# A nanobody against a bacterial DUF5619 domain-containing protein

Target sequence: MTTCPVLTREMLPEPVDLLLADEALDFSRAKKAAEQRARELCTEPMLLAWHDRAAGRSSPDIVCCREDLPSWLAYGLSRGGDLIIDINDEAFVFVYRRV

Starting nanobody, numbered sequentially along the chain: QVQLVESGGGLVQPGGSLRLSCVASGFTISSDSGSSTGWFRQAPGKEREGLSRISGGSSGTTSYSDSVKGRFTISRDNAKNTVYLQMNSLKPEDTAVYYCARLYPDRSRGRLNAYWGQGTQVTVSS

All structures and binding outcomes here are computed predictions, not assay measurements.

## CDR3 beside the target loop

Step 1. The model suggests that replacing alanine 114 with phenylalanine, in the binder's CDR3, leaves affinity higher than before. Ala114 makes a backbone hydrogen bond with target Glu23, whereas Phe114 rests against target Ala21. The pose shifts, bringing binder Leu103 onto target Leu19 and binder Arg111 onto target Ala54, so the benefit may extend beyond the ring itself. This design becomes the current lead.

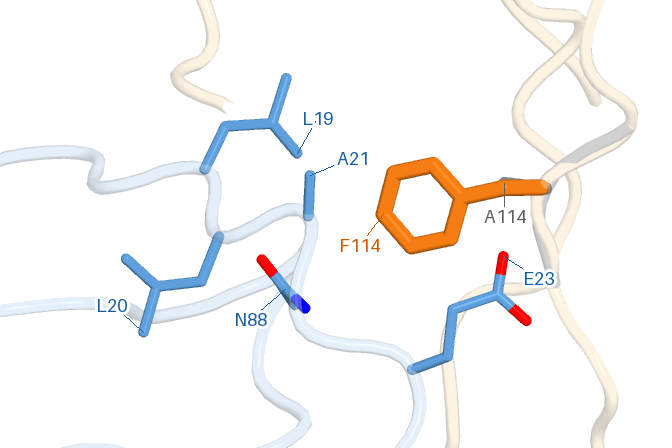
Alanine 114 to phenylalanine near target Ala21 and Glu23, with the old side chain in gray overlaid on the new pose, the new one in orange and target residues in blue. In every panel, a dashed line is a polar contact in that particular model; the discussion ignores those that don't recur across predictions.

Step 2. After arginine 111 to threonine in CDR3, the binder is predicted to lose affinity relative to the current lead. Arg111 hydrogen-bonds to the backbone of target Leu25 and lies against target Ala54 and Phe92. Threonine, probably too short, holds no lasting contact. Arginine stays.

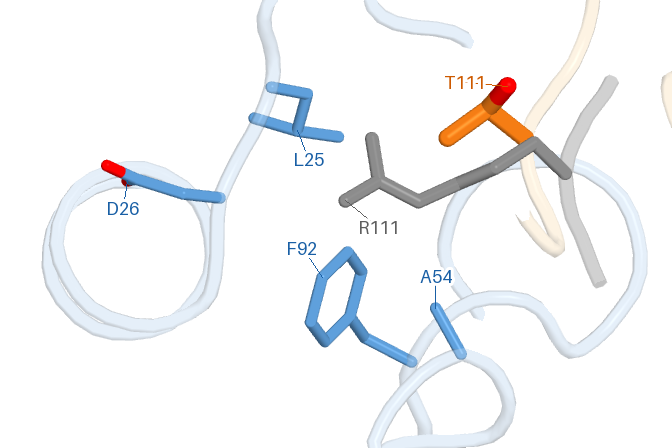
Arginine 111 to threonine, with target Leu25, Ala54 and Phe92.

Step 3. Leucine 112 to valine, also in CDR3, makes the nanobody bind better in the model. The side chain trades target Asn88 for Ala91. Binder Ser36 and Ser63 gain hydrogen bonds to target Asp89 and Asp17, respectively, although the Leu103 and Arg111 contacts gained in step 1 lapse. The smaller residue may let the surfaces settle differently. Val112 is carried forward.

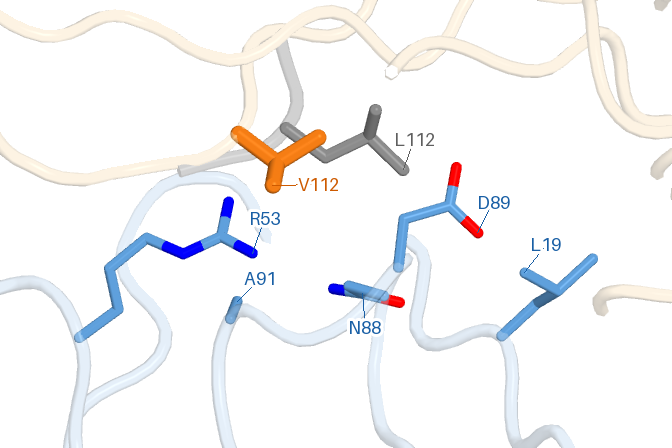
Leucine 112 to valine, with target Asn88, Asp89 and Ala91.

## CDR2 and the target aspartates

Step 4. The model suggests that arginine 53 to tyrosine in the binder leaves affinity far lower. Despite sitting near the like-charged target Arg9, binder Arg53 forms salt bridges with target Asp17 and Asp89. Tyrosine touches target Leu19, Asn88 and Asp89 and hydrogen-bonds to the Asp89 backbone. Neither these contacts nor new hydrogen bonds elsewhere seem to repay the lost charge pairing, and the replacement is dropped.

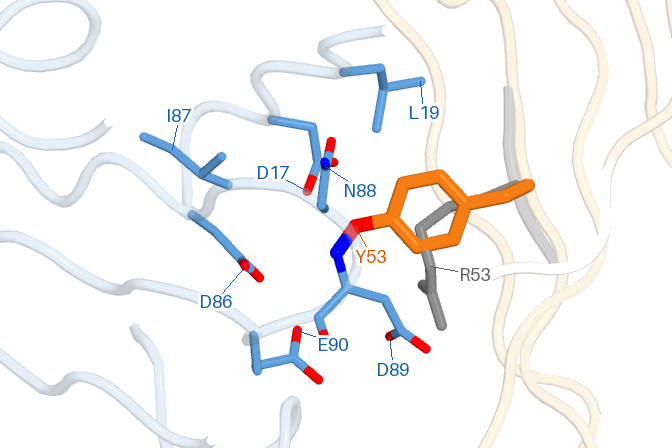
Binder arginine 53 to tyrosine, with target Asp17, Leu19 and Asp89.

## The nonpolar side chains of CDR3

Step 5. After phenylalanine 114 to asparagine, the binder is expected to show a large loss in affinity. Phe114 lies against target Glu23 in the current lead, but the variant cannot be placed reliably, so there are no new contacts to interpret. A small polar amide is plausibly a poor substitute for the ring, which stays.

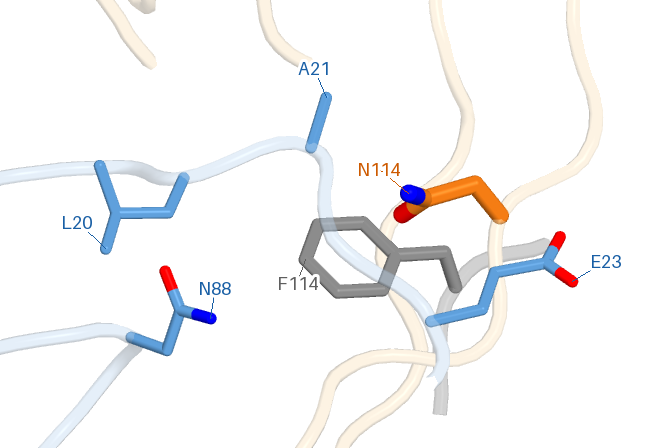
Phenylalanine 114 to asparagine, with target Ala21 and Glu23.

Step 6. Phenylalanine 114 to leucine makes predicted binding worse. Leucine meets target Ala21 and recovers the backbone hydrogen bond with target Glu23, and further contacts appear elsewhere. Even so, a branched hydrophobe appears less suited here than a broad, flat ring. The current lead stands.

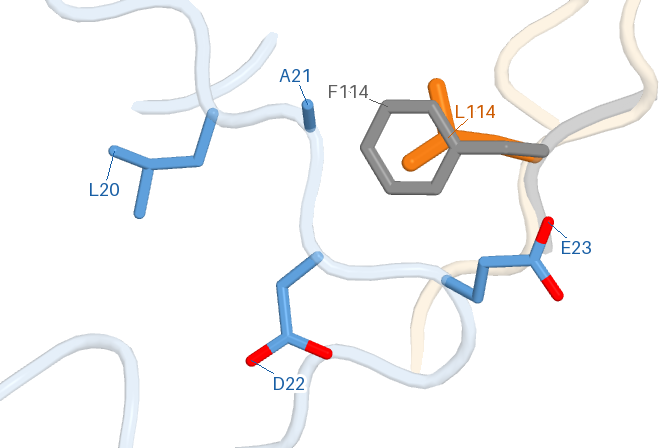
Phenylalanine 114 to leucine, with target Ala21, Asp22 and Glu23.

Step 7. According to the model, leucine 103 to valine leaves affinity much lower. Leu103 reaches target Asn88, while the shorter valine has no stable partner, and binder Ser36 and Ser63 lose their hydrogen bonds to the target aspartates. Reach seems to matter here, and valine is not kept.

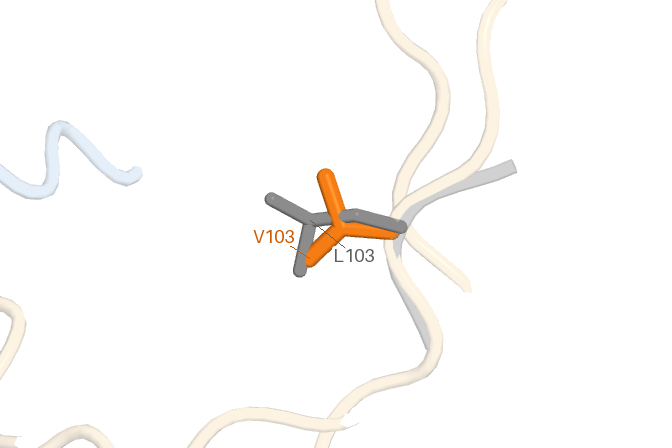
Leucine 103 to valine, with the old binder overlaid on the new pose.

Step 8. After leucine 103 to phenylalanine, the binder shows a computed gain in affinity. The ring keeps target Asn88 and adds target Leu19, a natural nonpolar partner, which supports the idea that reach matters. Binder Gly50 gains a backbone hydrogen bond with that leucine and binder Pro105 meets target Arg53, while binder Ser63 loses its hydrogen bond. Phe103 joins the current lead.

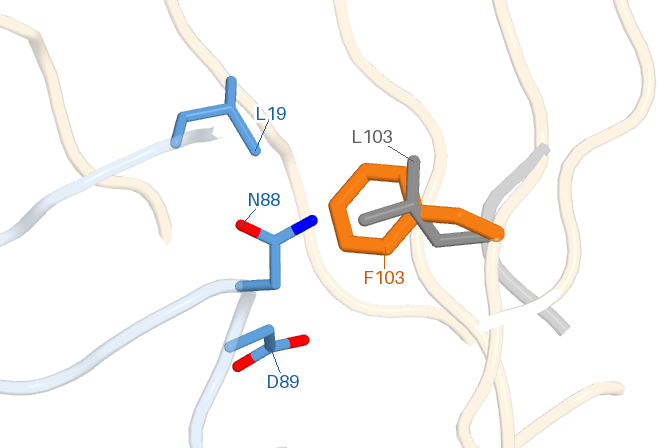
Leucine 103 to phenylalanine, with target Leu19, Asn88 and Asp89.

## The CDR1 edge

Step 9. Serine 33 to proline and serine 35 to alanine together make modelled binding far worse. Position 33 has no persistent target contact either way, and position 35 only grazes target Asp89 before and after. The contacts do not explain the loss. Loop shape might, but neither replacement can be blamed alone, and both are dropped.

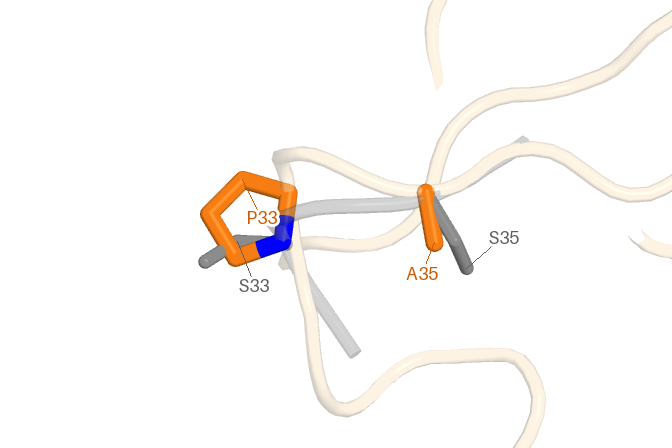
Serine 33 to proline and serine 35 to alanine in the binder.

## CDR3 from position 107 to 114

Step 10. The model suggests that arginine 107 to proline leaves affinity far lower. Arg107 lies along target Ala55 and Gly56, whereas proline only brushes target Ala54. Binder Phe103, Arg111 and Trp116 also lose contacts, hinting that proline's rigid backbone disturbs the wider loop. Arginine stays.

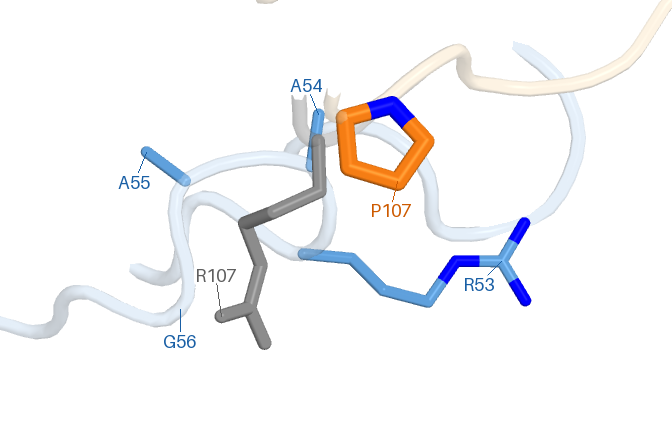
Arginine 107 to proline, with target Ala54, Ala55 and Gly56.

Step 11. After arginine 111 to threonine, now made on the updated lead, the binder shows a large predicted loss in affinity. Arg111 touches target Ala24 and Asp26, and threonine keeps both and adds target Leu25, so contacts alone do not account for the result. Losing positive charge near this acidic loop could underlie both this outcome and step 2. The replacement is again discarded.

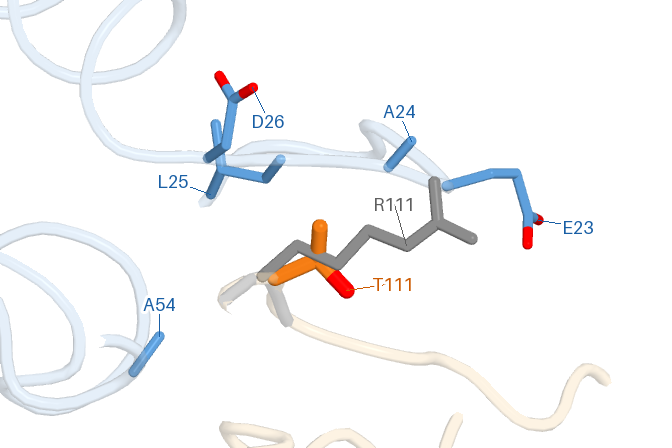
Arginine 111 to threonine, with target Ala24, Leu25 and Asp26.

Step 12. Valine 112 to alanine makes the nanobody bind far worse in the model. Val112 now sits against target Leu25 and shares a backbone hydrogen bond with it. Alanine loses both interactions and merely skims target Asn88, while binder Pro105 and Arg107 give up contacts too. A methyl group is probably too small to seat this segment, so valine remains.

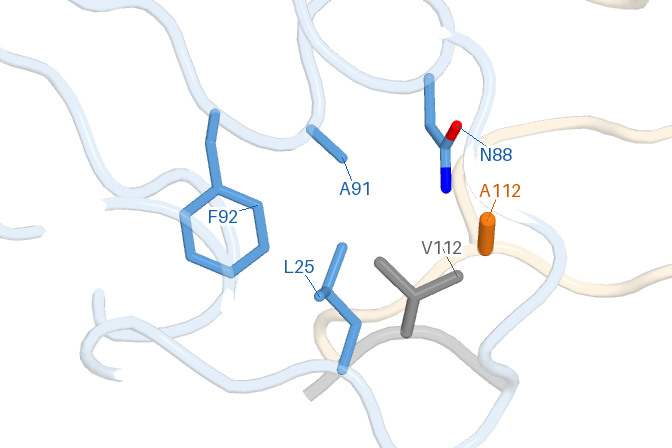
Valine 112 to alanine, with target Leu25, Asn88 and Ala91.

Step 13. The model suggests that arginine 107 to lysine leaves affinity about where it was. Lysine gives up the packing against target Ala55 and Gly56 and makes only glancing contact with target Arg53 and Ala54. A long, positively charged side chain may therefore count for more than those particular contacts. The current lead keeps arginine.

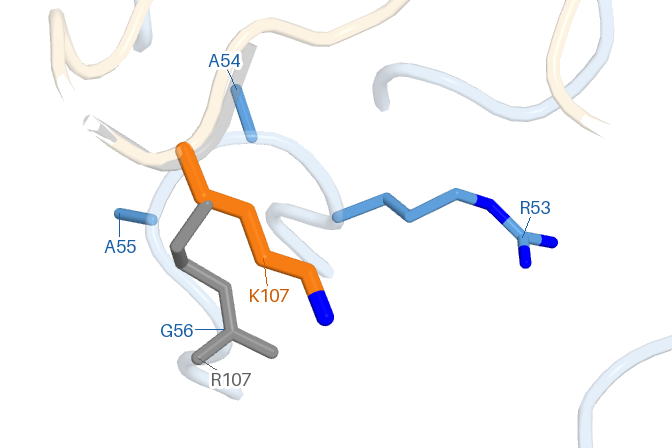
Arginine 107 to lysine, with target Arg53 through Gly56.

Step 14. After phenylalanine 114 to methionine, the binder is expected to lose much of its affinity. The ring's packing against target Ala21 and Glu23 gives way to faint contacts along target Leu20 to Glu23 and with Asn88. Binder Trp116 also comes away from target Glu23. A flexible chain apparently cannot stand in for the rigid ring, and Phe114 stays.

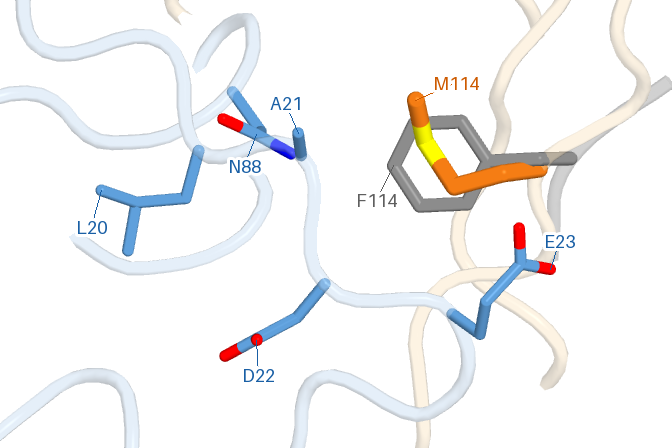
Phenylalanine 114 to methionine, with target Leu20 through Glu23 and Asn88.

## CDR1 and CDR3 in and around the contact surface

Step 15. Glycine 34 to tyrosine in CDR1, together with asparagine 113 to lysine in CDR3, makes predicted binding better. Neither position holds a consistent target contact before or after, so the contacts offer no explanation. Altered loop flexibility or added positive charge could contribute, but the two replacements cannot be separated. Both enter the current lead.

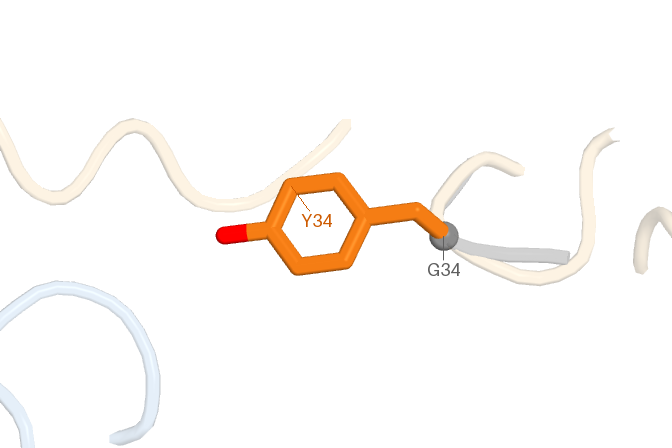
Glycine 34 to tyrosine, with no target residue near enough to be drawn.

Step 16. The model suggests that valine 112 to tryptophan leaves affinity lower. Tryptophan spreads over target Glu23, Leu25, Asn88 and Ala91, and the backbone hydrogen bond moves from Leu25 to Glu23. Binder Ser36, Phe103 and Pro105 meanwhile lose contacts, so the bulk probably displaces other parts of the interface. Valine is retained.

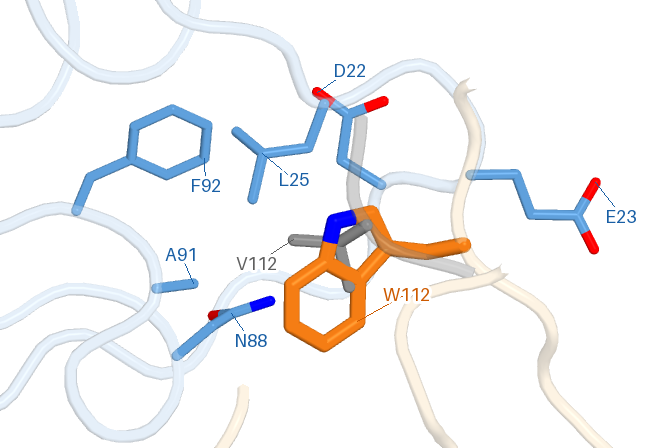
Valine 112 to tryptophan, with target Glu23, Leu25, Asn88 and Ala91.

Step 17. After arginine 107 to leucine, the binder shows a large computed loss in affinity. Arg107 now hydrogen-bonds to the backbone of target Arg53 as well as lying along Ala55 and Gly56. Leucine touches target Arg53 and Ala54, but its side chain has neither charge nor a hydrogen-bond donor, which may explain why it fares worse than lysine. Binder Val112 also loses its backbone bond, and Phe103 and Arg111 lose contacts. Arginine stays.

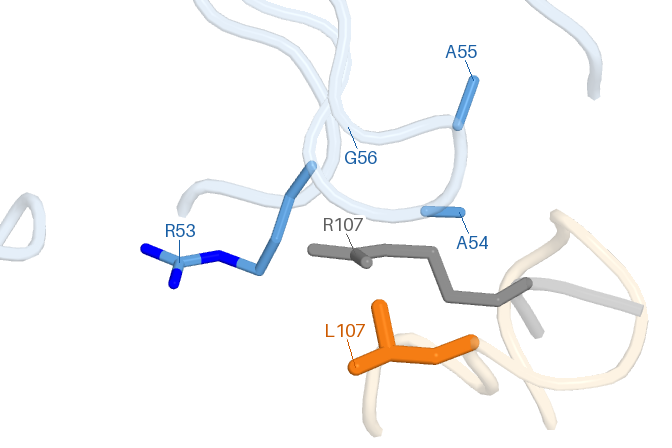
Arginine 107 to leucine, with target Arg53 through Gly56.

## The whole interface

The best design carries Tyr34, Phe103, Val112, Lys113 and Phe114. It is predicted to bind far better than the starting nanobody, and its interface is modelled with confidence.

Its sequence: QVQLVESGGGLVQPGGSLRLSCVASGFTISSDSYSSTGWFRQAPGKEREGLSRISGGSSGTTSYSDSVKGRFTISRDNAKNTVYLQMNSLKPEDTAVYYCARFYPDRSRGRVKFYWGQGTQVTVSS

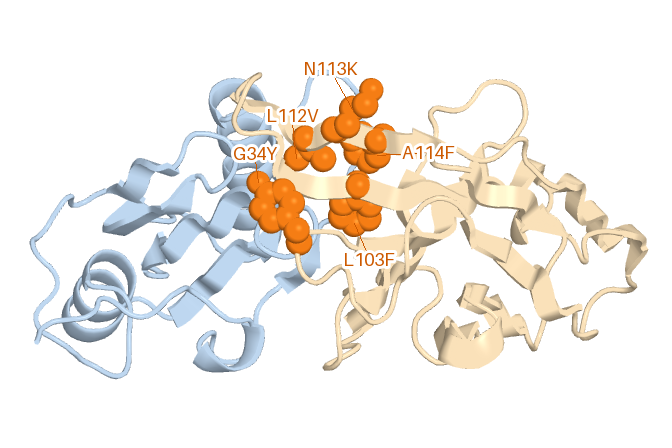
The final complex, with the target in pale blue, the binder in pale orange and the side chains that differ from the start as orange spheres.

The predictions favor a binder that covers the target loop from Leu19 to Asp26 with well-sized nonpolar side chains. Phenylalanine is the best residue tried at binder position 103, against target Leu19 and Asn88, and at 114, against target Ala21 to Glu23. Position 112 prefers a compact valine, with its backbone bonded to target Leu25. Binder framework residues Phe40, Arg48, Gly50 and Trp116 also meet this loop, and binder Asp66 pairs with target Arg37, though none of these is varied.

The predictions also favor long, positive side chains around that core: arginine at binder position 53 to pair with target Asp89, arginine at 111 beside target Ala24 and Asp26, and arginine or lysine at 107 near target Arg53 to Gly56.

They weigh against removing those charges, shortening position 103, making 112 smaller or larger than valine, and giving up the ring at 114. Positions with little or no target contact also deserve care, since paired replacements there move predicted affinity in both directions.